# Edits to a nanobody against Yersinia pestis pyrimidine/purine nucleoside phosphorylase

The target was pyrimidine/purine nucleoside phosphorylase from Yersinia pestis bv. Antiqua.

Target sequence: MLKFNEYFTGKVKSIGFDSDSIGPASVGVMEKGEYTFSTAKAEEMTVITGSLKVLIPGSPDWQTFMPGETFYIPGESEFNLQVAEASSYLCKYLS

Starting nanobody, numbered sequentially: QVQLVESGGALVQPGGSLRLSCAASGFTYDYTLMSWYRQAPGKEREWVAAISLRSGITSYEDSVKGRFTISRDDARNTVYLQMNSLKPEDTAVYYCARERLTLRSPETYWGQGTQVTVSS

Backbone model:
């Protein structure tokens, strides 16, 4: 079943789904803005369009990820984003 | 029992200042985000500011940057919104929220709101 999610009164929106090939995942779009998200399980994030500037737990520096690039966030944690333009992503939930 | 209690809403003149408070209790550790939202008459609720209780990192909607400051007092489980240089367009009901926002699932608890009116 597809699941619609909305964050920060519509600044971030996503569709969650279960895939036989990649497991539980979501595809979403973030408007320009600053965001904080938490993780339950570890997540793999791939940028589709735009870019995401991300502060990953344990890193002293912000890193910018471009389309096709992938980054990882550990479970039971958080990450912070600075999004300079509307950007899209694929998030996979790792077990 | 989870509980969110806002206070501090008032009538103030343009250019004035006001501090809102939100006391929270009963939330599990994973609800790490405290946020302020507002809803002006005839408009949709909009996000204003947030602070992570885990990291202390803050974020702001563009229209309030430089005028509003979110802060926390961990000893009292309380978050504040300091609003300076208030404008008539800041008139709204301000809602405190406690959130656990994973990219797969948003979970938000809402306060009942406190009225802020900016008028001569």
């Amino acid at each position: 079943m597809l699941k619609f999610n909305e964050y920060f009164t519509g600044k971030v929106k996503s569709i969650g789904f279960d895939s036989d090939s990649i497991g539980p995942a979501s595809v979403g779009v973030m408007e320009k803005g600053e965001y904080t998200f938490s993780t339950a399980k570890a997540e793999e994030m791939t940028v589709i369009t735009g870019s995401l500037k991300v502060l990953i737990p344990g890193s002293p520096d912000w890193q910018t990820f471009m389309p096709g690039e992938t980054f990882y966030i550990p479970g039971e944690s958080e990450f912070n984003l600075q999004v300079a333009e509307a950007s899209s992503y694929l998030c996979k939930y790792l077990s | 029992q989870v509980q969110l209690v806002e206070s501090g809403g008032a009538l103030v003149q343009p250019g004035g200042s006001l501090r809102l408070s939100c006391a929270a209790s009963g939330f599990t550790y994973d609800y790490t985000l405290m946020s302020w939202y507002r809803q002006a008459p005839g408009k949709e609720r909009e996000w204003v500011a947030a602070i992570s209780l885990r990291s202390g990192i803050t974020s702001y909607e563009d229209s309030v940057k430089g005028r509003f400051t979110i802060s926390r007092d961990d000893a009292r489980n309380t978050v504040y919104l300091q609003m300076n240089s208030l404008k008539p367009e800041d008139t709204a009901v301000y809602y405190c929220a406690r959130e656990r926002l994973t990219l797969r699932s948003p979970e938000t608890y809402w306060g009942q709101g406190t009225q802020v009116t900016v008028s001569s």

Every structure and outcome described here came from a model's prediction rather than an experiment.

## Ser55 to Asn and Leu103 to Ile

In the starting binder, Ser55 of CDR2 hydrogen-bonded to target Glu78, while Leu103 of CDR3 occupied a pocket formed by target Phe37, Met45, Phe79, Tyr89 and Cys91. Changing them to Asn and Ile was computed to be strongly unfavorable. Asn55 bonded to target Asn80 instead, and Ile103 lost Cys91. Isoleucine's branching near the backbone may have fitted poorly, though neither edit was isolated.

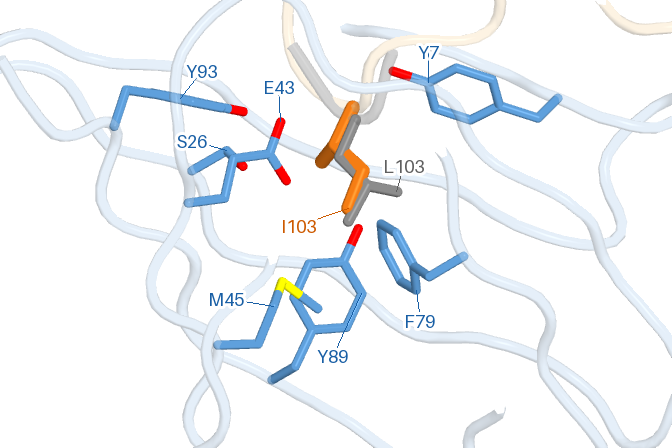
Leu103 to Ile (old side chain gray, new orange), with target residues including Met45, Phe79 and Tyr89 in blue. Throughout, dashed lines are the polar contacts of just the one model drawn; the text follows the consensus of the predictions, so the two can differ.

## Arg100 to Val

Binder Arg100, in CDR3, only grazed target Ser38. Its replacement by Val was computed to be highly unfavorable. Valine made no lasting contact, and binder Arg54 lost its packing against target Ser77 and Glu78. Arginine's own slight contact did not explain the penalty; it may have supported the loop's shape.

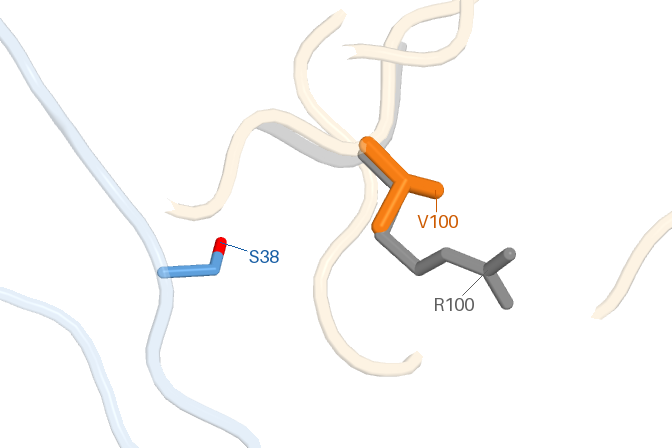
Arg100 to Val, beside target Ser38.

## Arg54 to Ser

Arg54 of CDR2 bonded to the backbone of target Glu76 and lay against Ser77 and Glu78. Shortening it to Ser was computed to be slightly favorable, and this mutant became the current lead. Ser54 hydrogen-bonded to Glu78, as binder Ser52 and Ser55 did, suggesting that small hydroxyl groups suited this carboxylate.

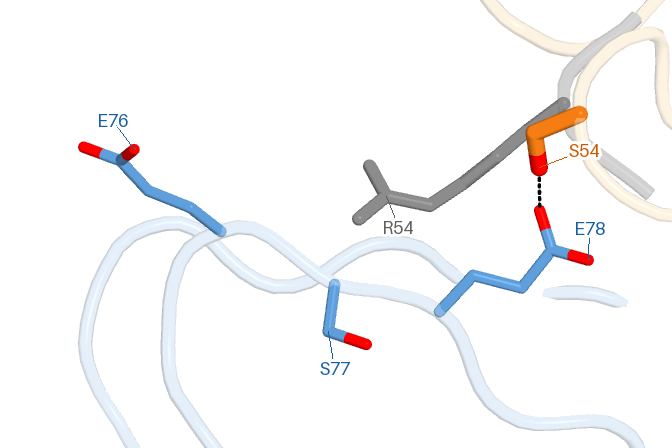
Arg54 to Ser, with target Glu76, Ser77 and Glu78.

## Leu101 to Phe and Pro106 to Phe

Within CDR3, Leu101 touched target Tyr7 and Phe8 and paired backbones with Ser38, while Pro106 rested against target Asn5 and Tyr7. Phe at both positions was computed to be very unfavorable. Both rings kept those partners and Phe101 added target Phe37, but packing elsewhere against target Thr9 and Ser38 disappeared. The extra bulk may have displaced neighboring residues.

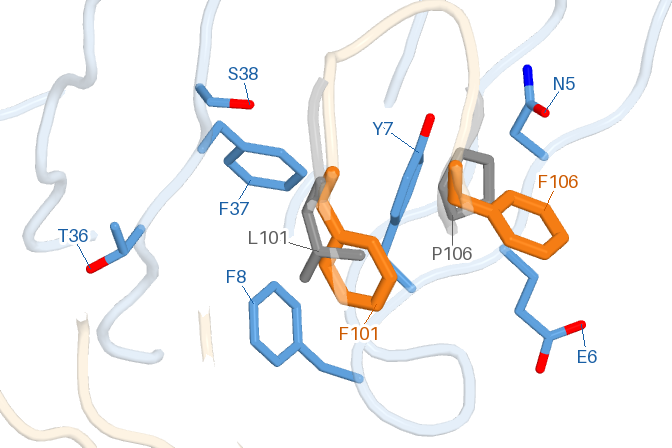
Leu101 to Phe and Pro106 to Phe, near target Asn5, Tyr7, Phe8 and Phe37.

## Asp30 to Lys and Arg100 to Tyr

Lys replaced CDR1 Asp30, which had no stable partner, and Tyr replaced binder Arg100, which now brushed target Ala40. The pair was computed to be unfavorable. Tyr100 leaned on target Ser38, but binder Leu103 lost its packing with target Cys91 and Tyr93. A shifted CDR3 or the charge reversal could have been responsible.

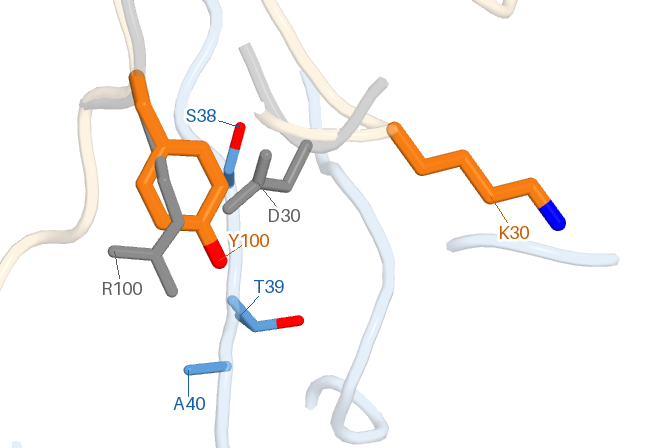
Arg100 to Tyr and Asp30 to Lys, with target Ser38, Thr39 and Ala40.

## Leu33 to Tyr and Arg104 to Met

CDR1 Leu33 contacted target Phe8 and Thr36; CDR3 Arg104 touched target Pro24 and Tyr93, its backbone bonding to Asn5 and Tyr93. Substituting Tyr and Met, respectively, was computed to be strongly unfavorable. Tyr33 reached target Glu78 but left Phe8, Met104 lost the Tyr93 bond, and the framework released target Phe8 and Thr9. The larger ring perhaps pushed that edge of the binder away.

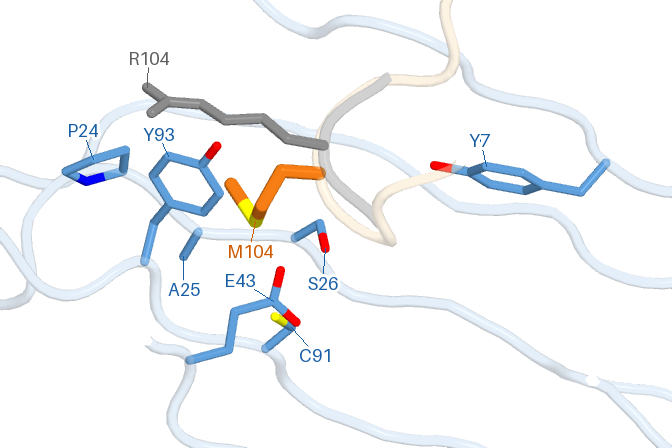
Arg104 to Met, among target Pro24, Ala25, Cys91 and Tyr93.

## Ile57 to Phe and Leu103 to Ala

CDR2 Ile57, which touched target Asn80, became Phe, and the binder's pocket-filling Leu103 became Ala. This mutant was computed to be unfavorable. Phe57 added target Glu34 and Trp62, whereas Ala103 packed only against target Tyr93. Emptying the pocket probably outweighed the ring's wider reach.

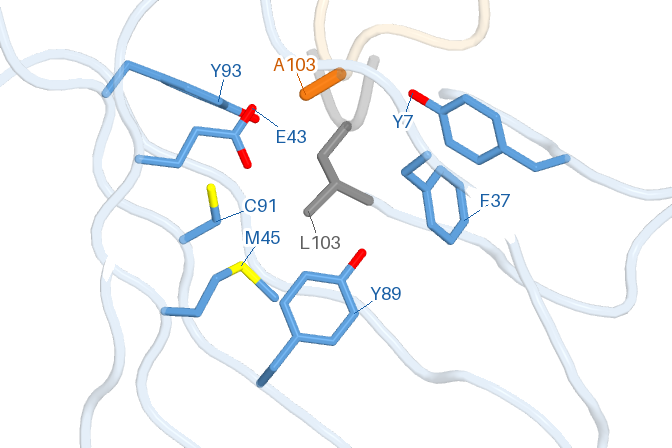
Leu103 to Ala, with target Phe37, Met45, Tyr89 and Tyr93.

## Ser55 to Arg and Pro106 to Gln

Arg took the place of binder Ser55, a partner of target Glu78, and Gln that of Pro106, beside target Asn5 and Tyr7. The effect was computed to be about neutral, leaving the current lead in place. Arg55 bonded to target Asn80 and the backbone of Leu55 and Ile56, while Gln106 kept only Tyr7. Gains and losses may have balanced.

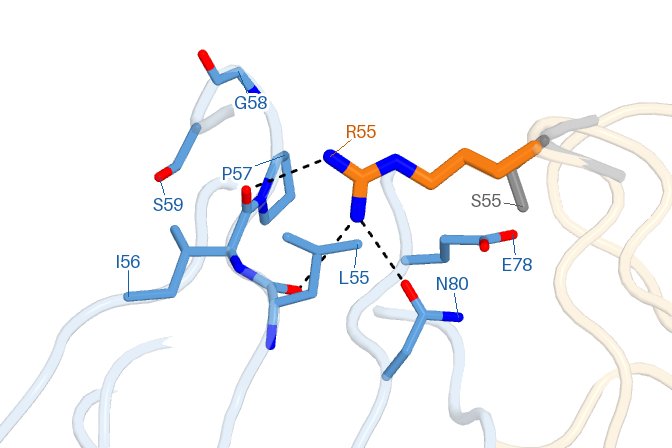
Ser55 to Arg, near target Leu55, Ile56, Glu78 and Asn80.

## Thr32 to Ala and Thr102 to Ser

CDR1 Thr32 skimmed target Ser38 and Glu78; CDR3 Thr102 sat against target Ser38 and Thr39, its backbone bonding to Tyr7. Trimming them to Ala and Ser was computed to be highly unfavorable. Ala32 had no steady partner, and Ser102 retained only the backbone bond. The missing methyl at 102 may have helped seat the loop, although Ala32 could have contributed too.

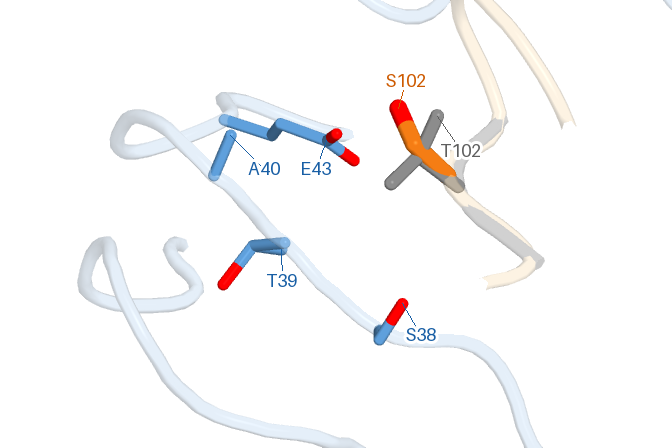
Thr102 to Ser, beside target Ser38 and Thr39.

## Leu101 to Asn and Thr102 to Asn

Binder Leu101 covered target Tyr7 and Phe8, and Thr102 met target Ser38 and Thr39. Converting both to Asn was computed to be very unfavorable. Their backbone bonds survived, but Asn101 traded Phe8 for target Phe37 and Asn102 lost its packing. Polar amides were probably poor substitutes for nonpolar surface here.

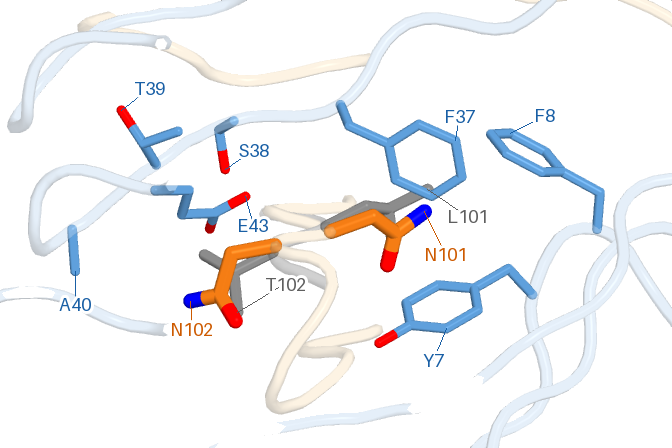
Leu101 to Asn and Thr102 to Asn, with target Tyr7, Phe8, Ser38 and Thr39.

## Arg104 to Pro and Thr108 to Ser

In CDR3, Pro replaced Arg104, whose backbone bonded to target Asn5 and Tyr93, and Ser replaced Thr108, which had no regular contact. Together they were computed to be strongly unfavorable. Pro104 exchanged those bonds for one to target Lys3, and binder Leu103 lost target Phe79 and Tyr89. Proline, rigid and lacking an amide hydrogen, likely distorted the loop.

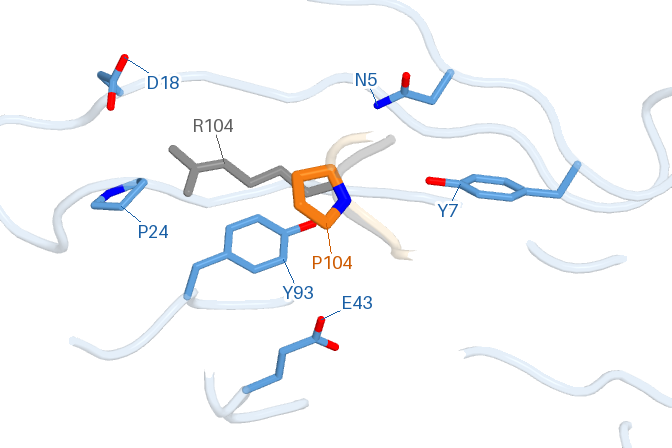
Arg104 to Pro, near target Asn5, Pro24 and Tyr93.

## Thr32 to Pro and Ile57 to Phe

Binder Thr32, at the fringe of target Ser38 and Glu78, became Pro, while Ile57, against target Asn80, became Phe. The mutant was computed to be slightly favorable, and both edits entered the current lead. Pro32 stayed peripheral, whereas Phe57 spanned target Trp62 and Asn80. Aromatic contact was a plausible benefit, as was a stiffer CDR1.

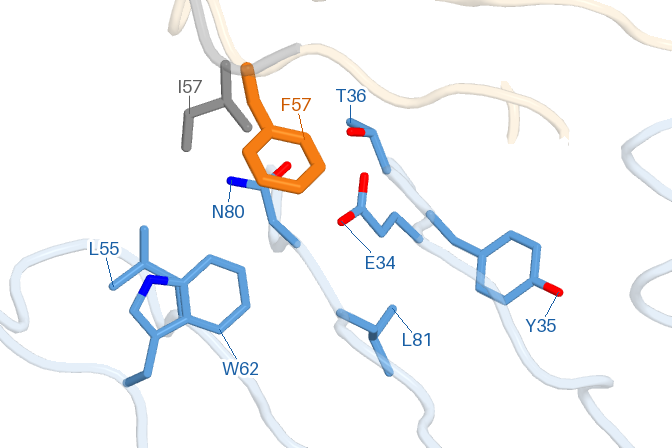
Ile57 to Phe, with target Glu34, Trp62 and Asn80.

## Leu103 to Asn and Arg104 to Ser

Binder Leu103 filled the hydrophobic pocket, and the backbone of Arg104 now bonded to target Lys3, Asn5 and Tyr93. Exchanging them for Asn and Ser was computed to be roughly neutral, and neither was kept. Asn103 lost most pocket contacts but hydrogen-bonded to target Glu43, possibly in compensation. Ser104 preserved the backbone bonds, which apparently mattered more than arginine's charge.

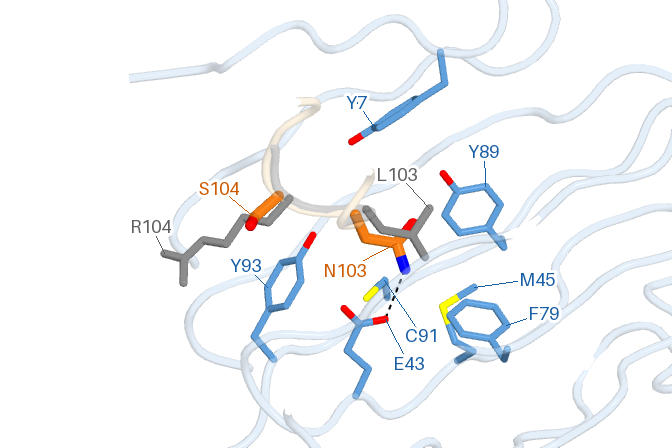
Leu103 to Asn and Arg104 to Ser, among target Glu43, Cys91 and Tyr93.

## Phe57 to Asn and Arg100 to Tyr

Binder Phe57 lay against target Trp62 and Asn80, and Arg100 now bonded to the backbone of target Thr39. Introducing Asn and Tyr, respectively, was computed to be unfavorable. Asn57 bonded to Asn80 but left Trp62, and Tyr100 gave up the Thr39 bond for contact with target Ser38. Either loss could have explained the decline.

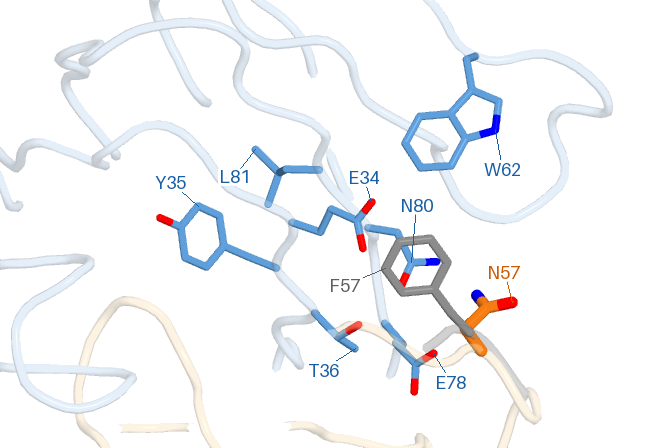
Phe57 to Asn, beside target Trp62 and Asn80.

## Leu33 to Gln and Leu103 to Met

Gln replaced binder Leu33, which touched target Phe8 and Thr36, and Met replaced Leu103 in the pocket. The combination was computed to make little difference, so the current lead stood. Gln33 made only faint contact, while Met103 kept leucine's partners and added target Glu43. Flexible methionine seemed able to follow the pocket's shape.

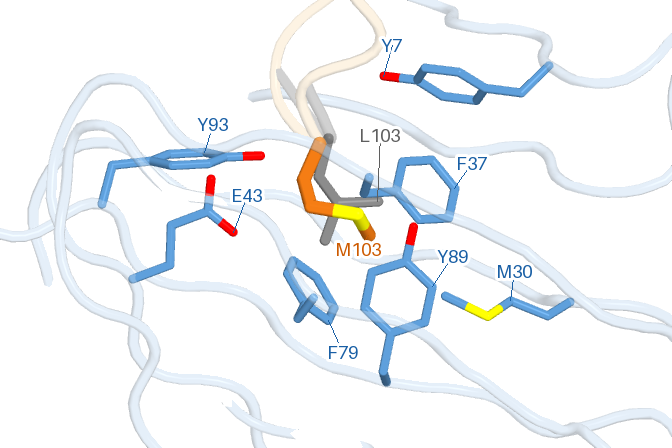
Leu103 to Met, with target Phe37, Glu43, Phe79 and Tyr89.

## Tyr29 to Phe and Pro106 to Lys

CDR1 Tyr29, without a lasting contact, became Phe, and binder Pro106, against target Asn5 and Tyr7, became Lys. This mutant was computed to be favorable and became the current lead. Lys106 kept Tyr7 and bonded to the backbone of target Glu6, while Phe29 remained unengaged. Lysine's long chain and terminal donor probably suited this strand, though the edits were not separated.

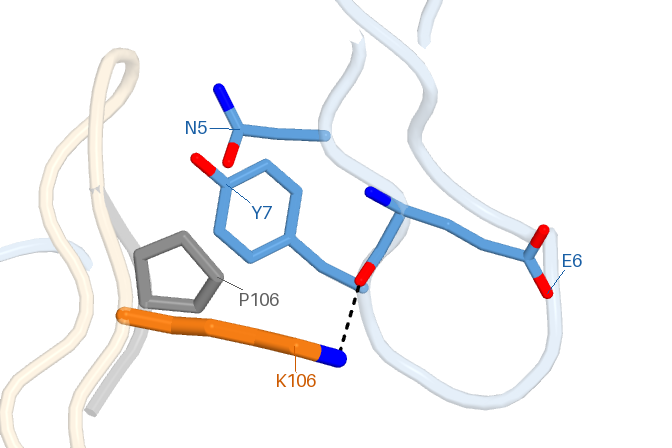
Pro106 to Lys, alongside target Asn5, Glu6 and Tyr7.

## The resulting design and what the target favored

The best design carried Tyr29 to Phe, Thr32 to Pro, Arg54 to Ser, Ile57 to Phe and Pro106 to Lys. It was computed to be far more favorable than the start, with a confidently predicted interface.

Final sequence: QVQLVESGGALVQPGGSLRLSCAASGFTFDYPLMSWYRQAPGKEREWVAAISLSSGFTSYEDSVKGRFTISRDDARNTVYLQMNSLKPEDTAVYYCARERLTLRSKETYWGQGTQVTVSS

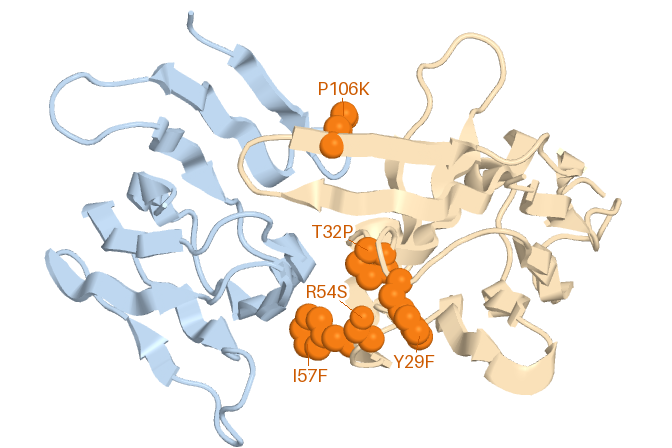
The final complex, with the target pale blue, the binder pale orange and side chains differing from the start as orange spheres.

The predictions favored a binder whose CDR3 backbone hydrogen-bonded to target Asn5, Tyr7, Ser38 and Tyr93. In that loop they preferred Arg100, Leu101 against the target's aromatic rings, Thr102 and Lys106. Position 103 accepted Leu or Met in the hydrophobic pocket, or Asn bonded to target Glu43, and position 104 tolerated Ser, which preserved the backbone bonds.

Outside CDR3, they favored serines near target Glu78 and an aromatic residue at binder position 57 beside target Trp62. Framework Trp47 against target Phe8, and Lys65 paired with target Glu34, also formed part of the interface but were never varied.

The predictions disfavored Val at binder position 100. On the less certain evidence of paired edits, they also disfavored Tyr at 33 or 100, Asn at 55 or 57, Phe or Asn at 101, Ser or Asn at 102, Ile or Ala at 103, and Met or Pro at 104. New contacts seldom helped when established ones in CDR3 were lost.